Student: An arginine stands out on a helix at this site, a long, positively charged side chain with acidic and hydrophobic neighbours. It belongs to our target, large ribosomal subunit protein uL6 from Desulfovibrio desulfuricans.

The target sequence is: MSRIGKLPIPVPNGVEVKIGTDVVEVKGPKGSLSTPVCSLLQYEQADGHVVLTRIEDDRVTRAQHGLRRSLLSNCIDGVTKGFSKALEVIGVGYRVAVKGNIIELQVGYSHPVLVELPEGLKATVEGQVLTISGIDKELVGEMAARIRRIRKPEPYKGKGIKYATETIRRKVGKSGGKK

The starting design, a 69-residue minibinder, is: DDDYGYYDGIMAYDPYNDGPFYVDDPDYYYDRRGRRRRFRSPEEKERARRAAERRMRRYVREERRERAQ

Folding the sequences together gives this model.
């Protein structure tokens, strides 16, 4: 009884959580998401909250408890607030554009790079800043990481695609081949 | 099975050679519900790749036509 999770997960107004046998479904203003039920946990919904309780107190169950709380919270945040990740395209002659669900990058390859967004993701461009948005936190983050990988920031001039929030460590001496 | 039309590969387009090449060629795709799925067979992956190439070739052709106007 005293071993329930430290913080219940609040369910805001406008969000419907349906705890099924195999999945937890989360519906909100921005759409719907689901996350698998973990058999090591008991799910209870009461008073505008969801509480996940461990069936047993072992290391595997404790790990699953934390993971499943985070996944459910992300579903709730996703269908209400959404998630976004901003990327900055840095470099002379580097360009980014979006047309529909296709991102076009001119980032030093001899050809433009085209990225097709899956359903559930949208992209916008303001100047040299590309923002990926969606309700699925994992999908947003994974797509942003894949786009950054197309041209990681190089250490001398900082050219490339970086997360808007990251700091690029630069090296001095662009002419020296030091070993 | 109707979701494997979406291919999560990253393509570069070569305007001087006929068509795209792949910058990233993963063994997974995203279904209509946004869930990451692994291809069940090499044949399924190849079908998804061909579908993505057709979409990208159409996009490139439309871009060329618009620039020519």
């Amino acid at each position: 009884m005293s071993r329930i999770g430290k913080l219940p997960i609040p369910v805001p107004n406008g969000v419907e959580v349906k705890i099924g046998t195999d999945v937890v479904e989360v519906k909100g203003p921005k759409g719907s998401l689901s996350t698998p039920v973990c058999s090591l946990l008991q799910y209870e919904q009461a008073d505008g909250h969801v509480v996940l309780t461990r069936i047993e107190d072992d290391r595997v169950t404790r790990a699953q408890h934390g993971l499943r709380r985070s996944l459910l919270s992300n579903c709730i945040d996703g269908v209400t607030k959404g998630f976004s990740k901003a990327l900055e395209v840095i470099g002379v002659g580097y360009r980014v554009a979006v047309k529909g669900n296709i991102i076009e990058l001119q980032v030093g390859y001899s050809h433009p790079v085209l990225v097709e967004l899956p359903e559930g993701l949208k992209a916008t461009v303001e100047g040299q800043v590309l923002t990926i948005s969606g309700i699925d936190k994992e999908l947003v983050g994974e797509m942003a990481a894949r786009i950054r990988r197309i041209r990681k920031p190089e250490p001398y001039k900082g050219k490339g695609i970086k997360y808007a929030t990251e700091t690029i460590r630069r090296k001095v001496g662009k002419s020296g081949g030091k070993k | 099975d109707d979701d494997y039309g979406y291919y999560d590969g990253i393509m570069a387009y070569d305007p001087y050679n006929d068509g795209p090449f792949y910058v990233d060629d993963p063994d997974y795709y995203y279904d209509r519900r946004g869930r990451r799925r692994r291809f069940r067979s090499p044949e399924e992956k190849e079908r998804a790749r061909r579908a993505a190439e057709r979409r990208m070739r159409r996009y490139v052709r439309e871009e060329r036509r618009e620039r020519a106007q």

Tutor: That arginine is target R146. Every structure and outcome we discuss is a computed prediction, and none comes from an experiment.

Student: What does D8L do, in a binder loop?

Tutor: The predicted effect is positive, and this design becomes the running best. The starting binder cannot be placed on the target with confidence. Now L8 rests against target P118, and its backbone hydrogen-bonds to target R146. Leucine probably suits the nonpolar proline ring better than a charged aspartate does.

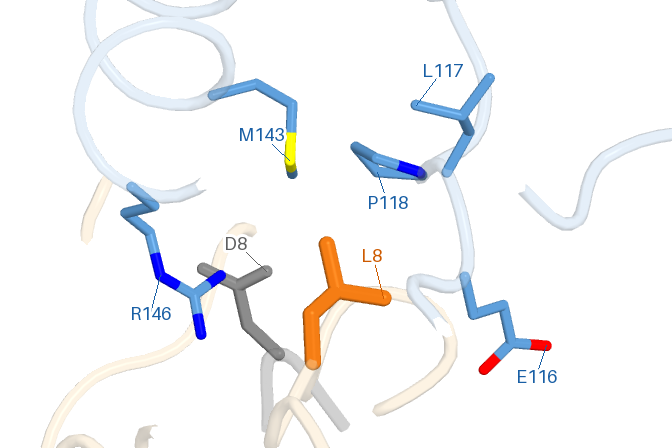
Binder substitution D8L, with the old side chain gray, the new one orange, and target E116, L117, P118, M143 and R146 blue. Throughout, dashed lines are the polar contacts of just the one model drawn; the description keeps to bonds found in a majority of the models.

Student: And R54E, reversing a charge in the binder's helix?

Tutor: It is neutral in the prediction, so it is not kept. Neither side chain holds a contact with the target. Elsewhere, binder Y4 meets target E119, while binder Y6 leaves target P118.

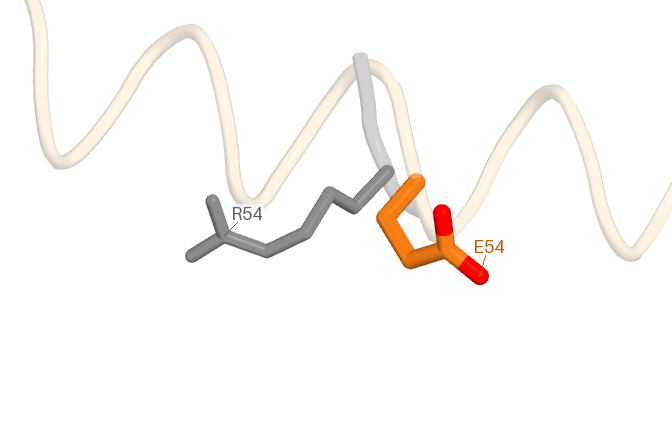
Binder substitution R54E, with no target residue near enough to draw.

Student: What about R38Y, in the binder's fourth strand?

Tutor: Again the predicted effect is neutral, and the running best stays. Neither residue engages the target consistently. Binder Y28 reaches target E142, and binder R36 forms salt bridges with target E138 and E142, so extra contacts need not mean a better design.

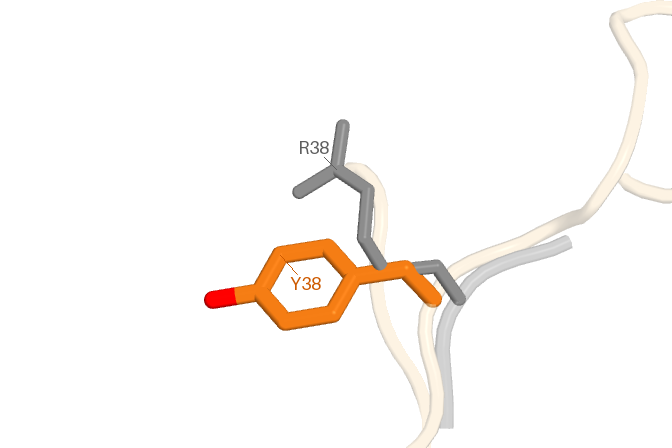
Binder substitution R38Y, with no target residue in drawing range.

Student: How does Y6K fare, in the same loop as L8?

Tutor: It has a large positive predicted effect, and the running best now carries D8L+Y6K. Binder Y6 lies against target P118, whereas lysine finds no lasting partner. The gains appear at binder Y4, which packs against target E116 and hydrogen-bonds to target N101 and the backbone of target L117. Removing one bulky ring may let the loop seat the other more fully.

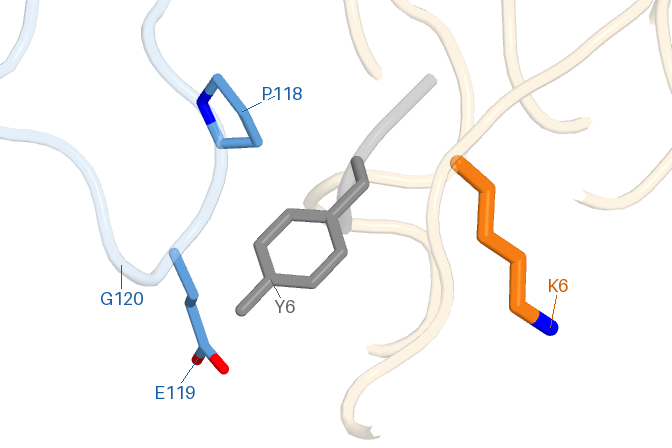
Binder substitution Y6K beside target P118, E119 and G120.

Student: Suppose R54E is made on this new background?

Tutor: The predicted effect remains neutral, and R54 stays. Position 54 still has no stable partner on the target. Binder A12 gains target H111, while binder Y4 loses target E116, L117 and E119. The contacts don't explain why those losses make so little difference.

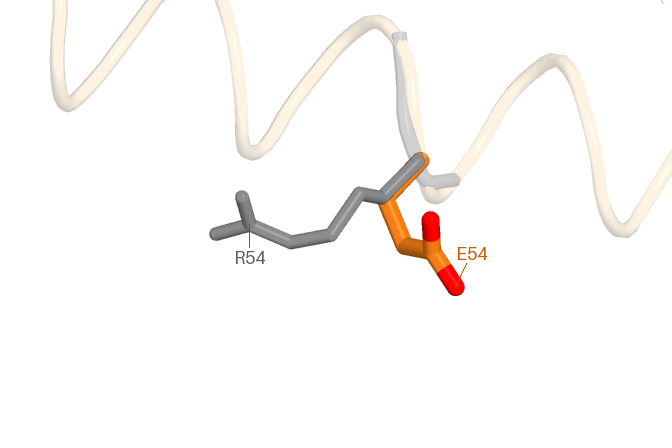
Binder substitution R54E, without any target residue close enough to show.

Student: What happens with G9D+G34R, in the binder's early loop and fourth strand?

Tutor: The predicted effect is strongly negative, and both glycines stay. Binder G9 only grazes target R146, as binder G34 does target D136, yet replacing them leaves no reliable docking arrangement. Glycine allows tight spaces and unusual backbone angles, which either position might need. The pair doesn't reveal which substitution is responsible.

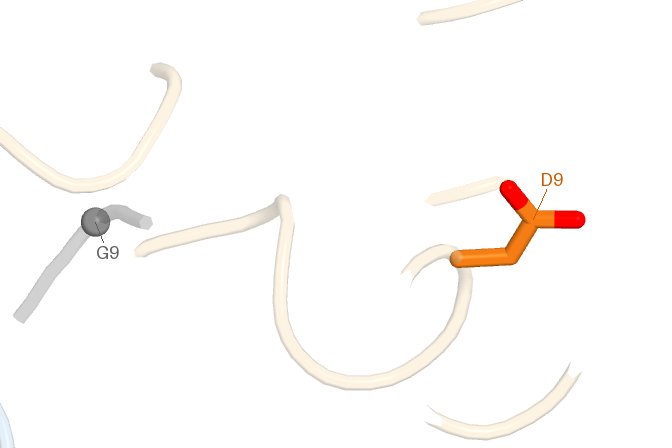
Binder substitution G9D, with the old binder overlaid on the new pose and no target residue near enough to draw.

Student: And M11F, in the binder's first strand?

Tutor: That is negative in the prediction, so M11 remains. Both residues make a backbone-to-backbone hydrogen bond with target L114, as paired strands do. But binder Y13 loses its backbone bond to target P112, and binder V23 and Y30 lose their packing on target V113 and E142, respectively. New contacts from binder A12 to target H111 and binder Y30 to target E138 apparently don't compensate. The rigid ring may shift how the sheet sits.

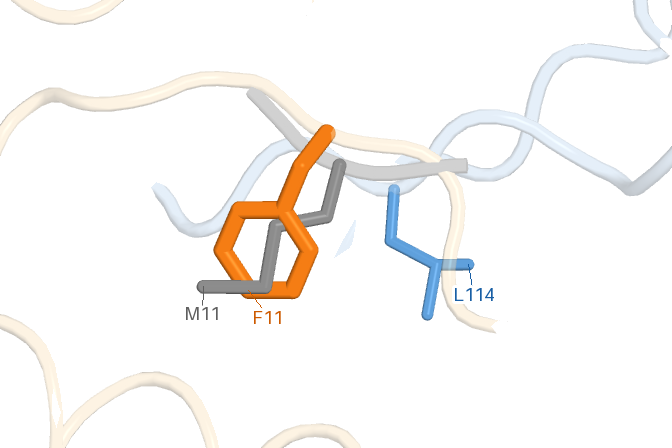
Binder substitution M11F next to target L114.

Student: What does the loop substitution Y4R do?

Tutor: Its predicted effect is negative, and it is dropped. Arginine makes a salt bridge with target E119 but gives up tyrosine's hydrogen bonds to target N101 and L117 and its packing along target E116 and E119. Farther off, binder R33 and R36 gain target S34 and E138, respectively, while binder Y30 stops packing on target E142. Matching a charge seems a poor trade for a ring that both packs and hydrogen-bonds.

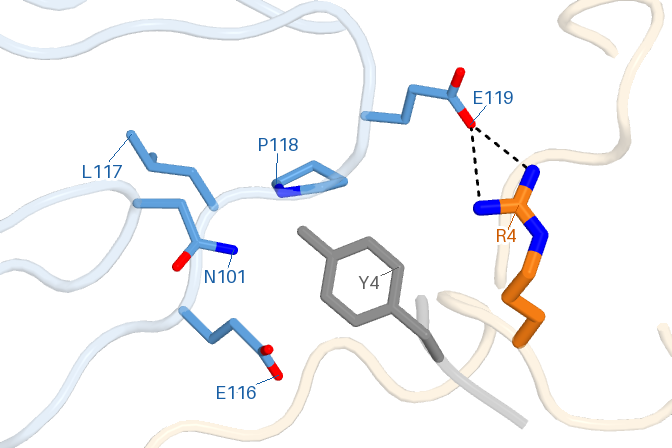
Binder substitution Y4R with target N101, E116, L117, P118 and E119.

Student: And Y4S, which keeps a hydroxyl?

Tutor: Here the predicted effect is negative and large, so Y4 stays. Serine holds no persistent target contact, and binder I10 also comes away from target R146. Serine is presumably too short to reach, whereas arginine at least retains a link to this target loop.

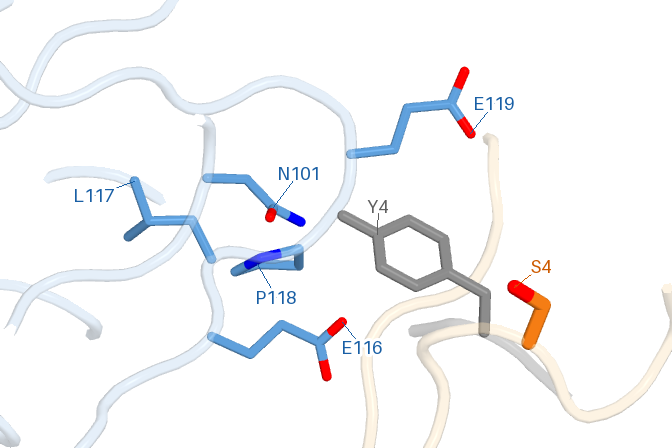
Binder substitution Y4S with target N101, E116, L117, P118 and E119.

Student: What about P20F+R38Y, in the binder's second and fourth strands?

Tutor: Together they have a positive predicted effect, and both join the running best. Neither position has a settled target contact before or after. Binder A12 gains packing against target H111, and binder Y13 loses its backbone bond to target P112, which hardly explains the result. Replacing proline might regularize the strand, and R38Y alone is neutral on an earlier background, but no design isolates P20F.

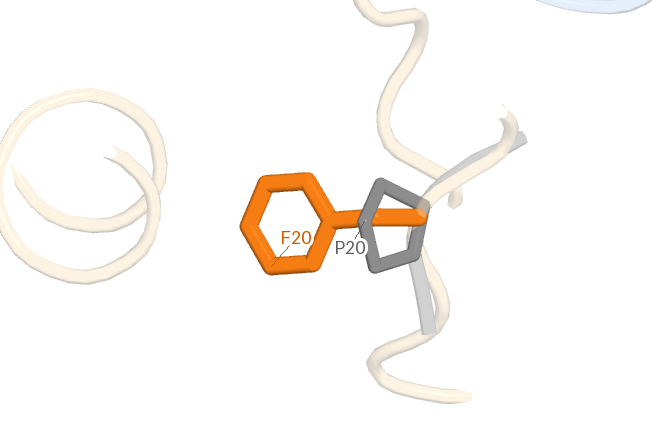
Binder substitution P20F, with no target residue close enough to appear.

Student: How does G9V turn out?

Tutor: Slightly negative in the prediction, so glycine is retained. Valine, like glycine, only brushes target R146. Binder K6 and L8 gain packing on target P118 and M143, respectively, but binder Y30 and Y59 lose theirs on target E142 and L114. A branched side chain may nudge the loop at the expense of the fit elsewhere.

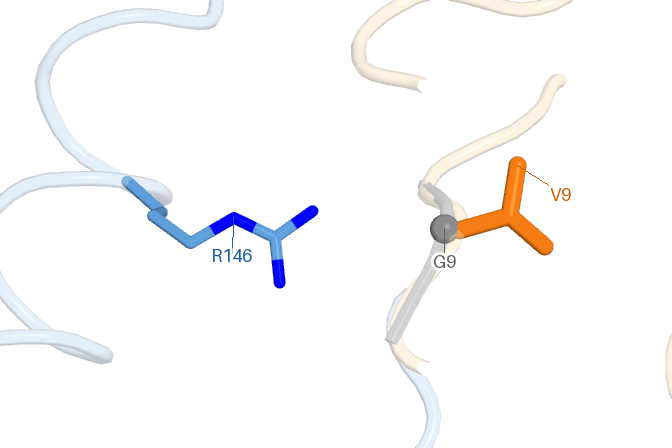
Binder substitution G9V near target R146.

Student: And D14N, in the binder's first strand?

Tutor: The predicted effect is neutral, leaving the running best as it is. Both side chains lean on target H111. Asparagine adds a hydrogen bond to it, and binder R35 meets target P36. The similar shapes of aspartate and asparagine may matter more here than their charges.

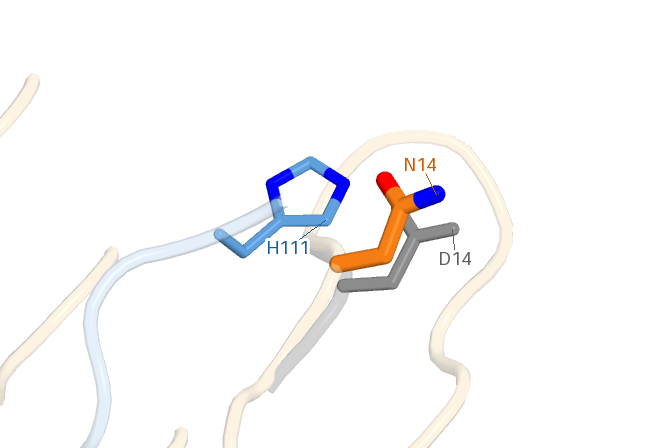
Binder substitution D14N beside target H111.

Student: What follows from F21S+V23F, both in the binder's second strand?

Tutor: A slightly negative predicted effect, and neither is carried forward. Serine loses the contact that binder F21 makes with target Y109. Phenylalanine at 23 covers the same target residues as valine: Y109, V113 and I150. Packing also disappears between binder A12 and target H111, and between binder Y30 and target E142. Extra bulk at 23 seems not to replace the ring at 21, though their effects can't be separated.

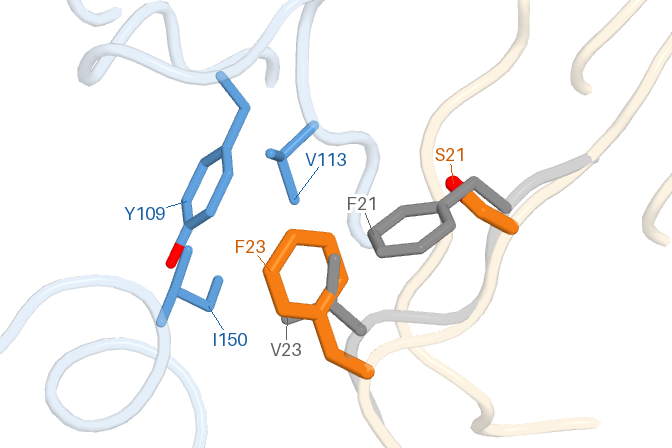
Binder substitutions F21S+V23F with target Y109, V113 and I150.

Student: And I10V+M11I, back in the first strand?

Tutor: For this pair the predicted effect is negative, and the running best stands. Binder I10 touches target V115, R146 and I150, but the shorter valine misses R146. Binder I11 keeps the backbone bond to target L114. Binder L8 loses its bond to target R146, and binder A12 and V23 lose target H111 and V113, respectively. Binder Y13, Y28 and Y30 gain hydrogen bonds to target P112, R146 and E138, in that order. Poorer packing may outweigh those bonds, but either substitution could be the cause.

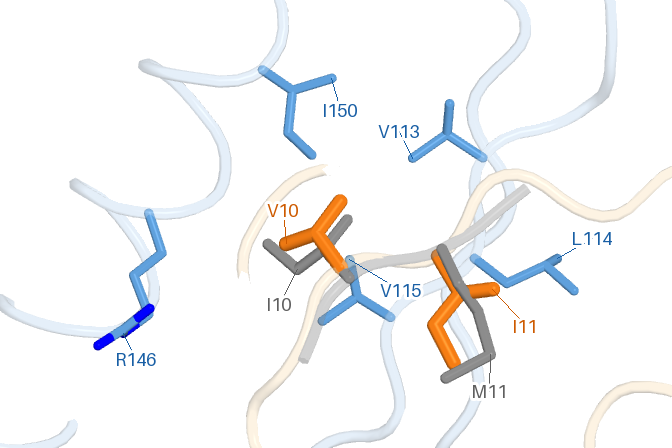
Binder substitutions I10V+M11I with target V113, L114, V115, R146 and I150.

Student: Which design is best overall?

Tutor: The one carrying Y6K+D8L+P20F+R38Y. Relative to the start, the predicted effect is strongly positive, and the interface is modelled with confidence.

Its sequence is: DDDYGKYLGIMAYDPYNDGFFYVDDPDYYYDRRGRRRYFRSPEEKERARRAAERRMRRYVREERRERAQ

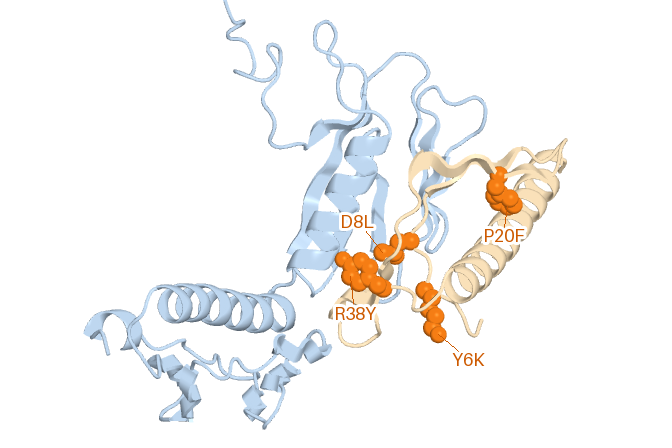
The whole final complex, with the target pale blue, the binder pale orange, and side chains that differ from the start as orange spheres.

Student: So what does this target want from a binder?

Tutor: The predictions favor a strand that pairs with target L114 through the backbone of binder M11, with hydrophobic side chains alongside. Binder I10, F21 and V23 together cover target Y109, V113, V115 and I150. Target R146 receives packing from binder I10, a backbone hydrogen bond from L8 and a salt bridge from D24. In the binder's early loop, they favor tyrosine at 4 for packing and hydrogen bonding, lysine over tyrosine at 6, and leucine at 8 against target P118.

Around this centre, binder R32, R36, R55 and R67 pair with target glutamates, and binder E63 and E66 with target K99. Binder Y28 and Y30 hydrogen-bond to target E142, while binder M56 and Y59 cover target I102 and L114. None of these positions is varied, so their importance is less certain.

The predictions weigh against replacing binder Y4 with serine or arginine, putting phenylalanine at 11, and the pair I10V+M11I, and mildly against G9V and F21S+V23F. They strongly disfavor exchanging the glycines at 9 and 34 together for charged residues, even though both sit only lightly against the target.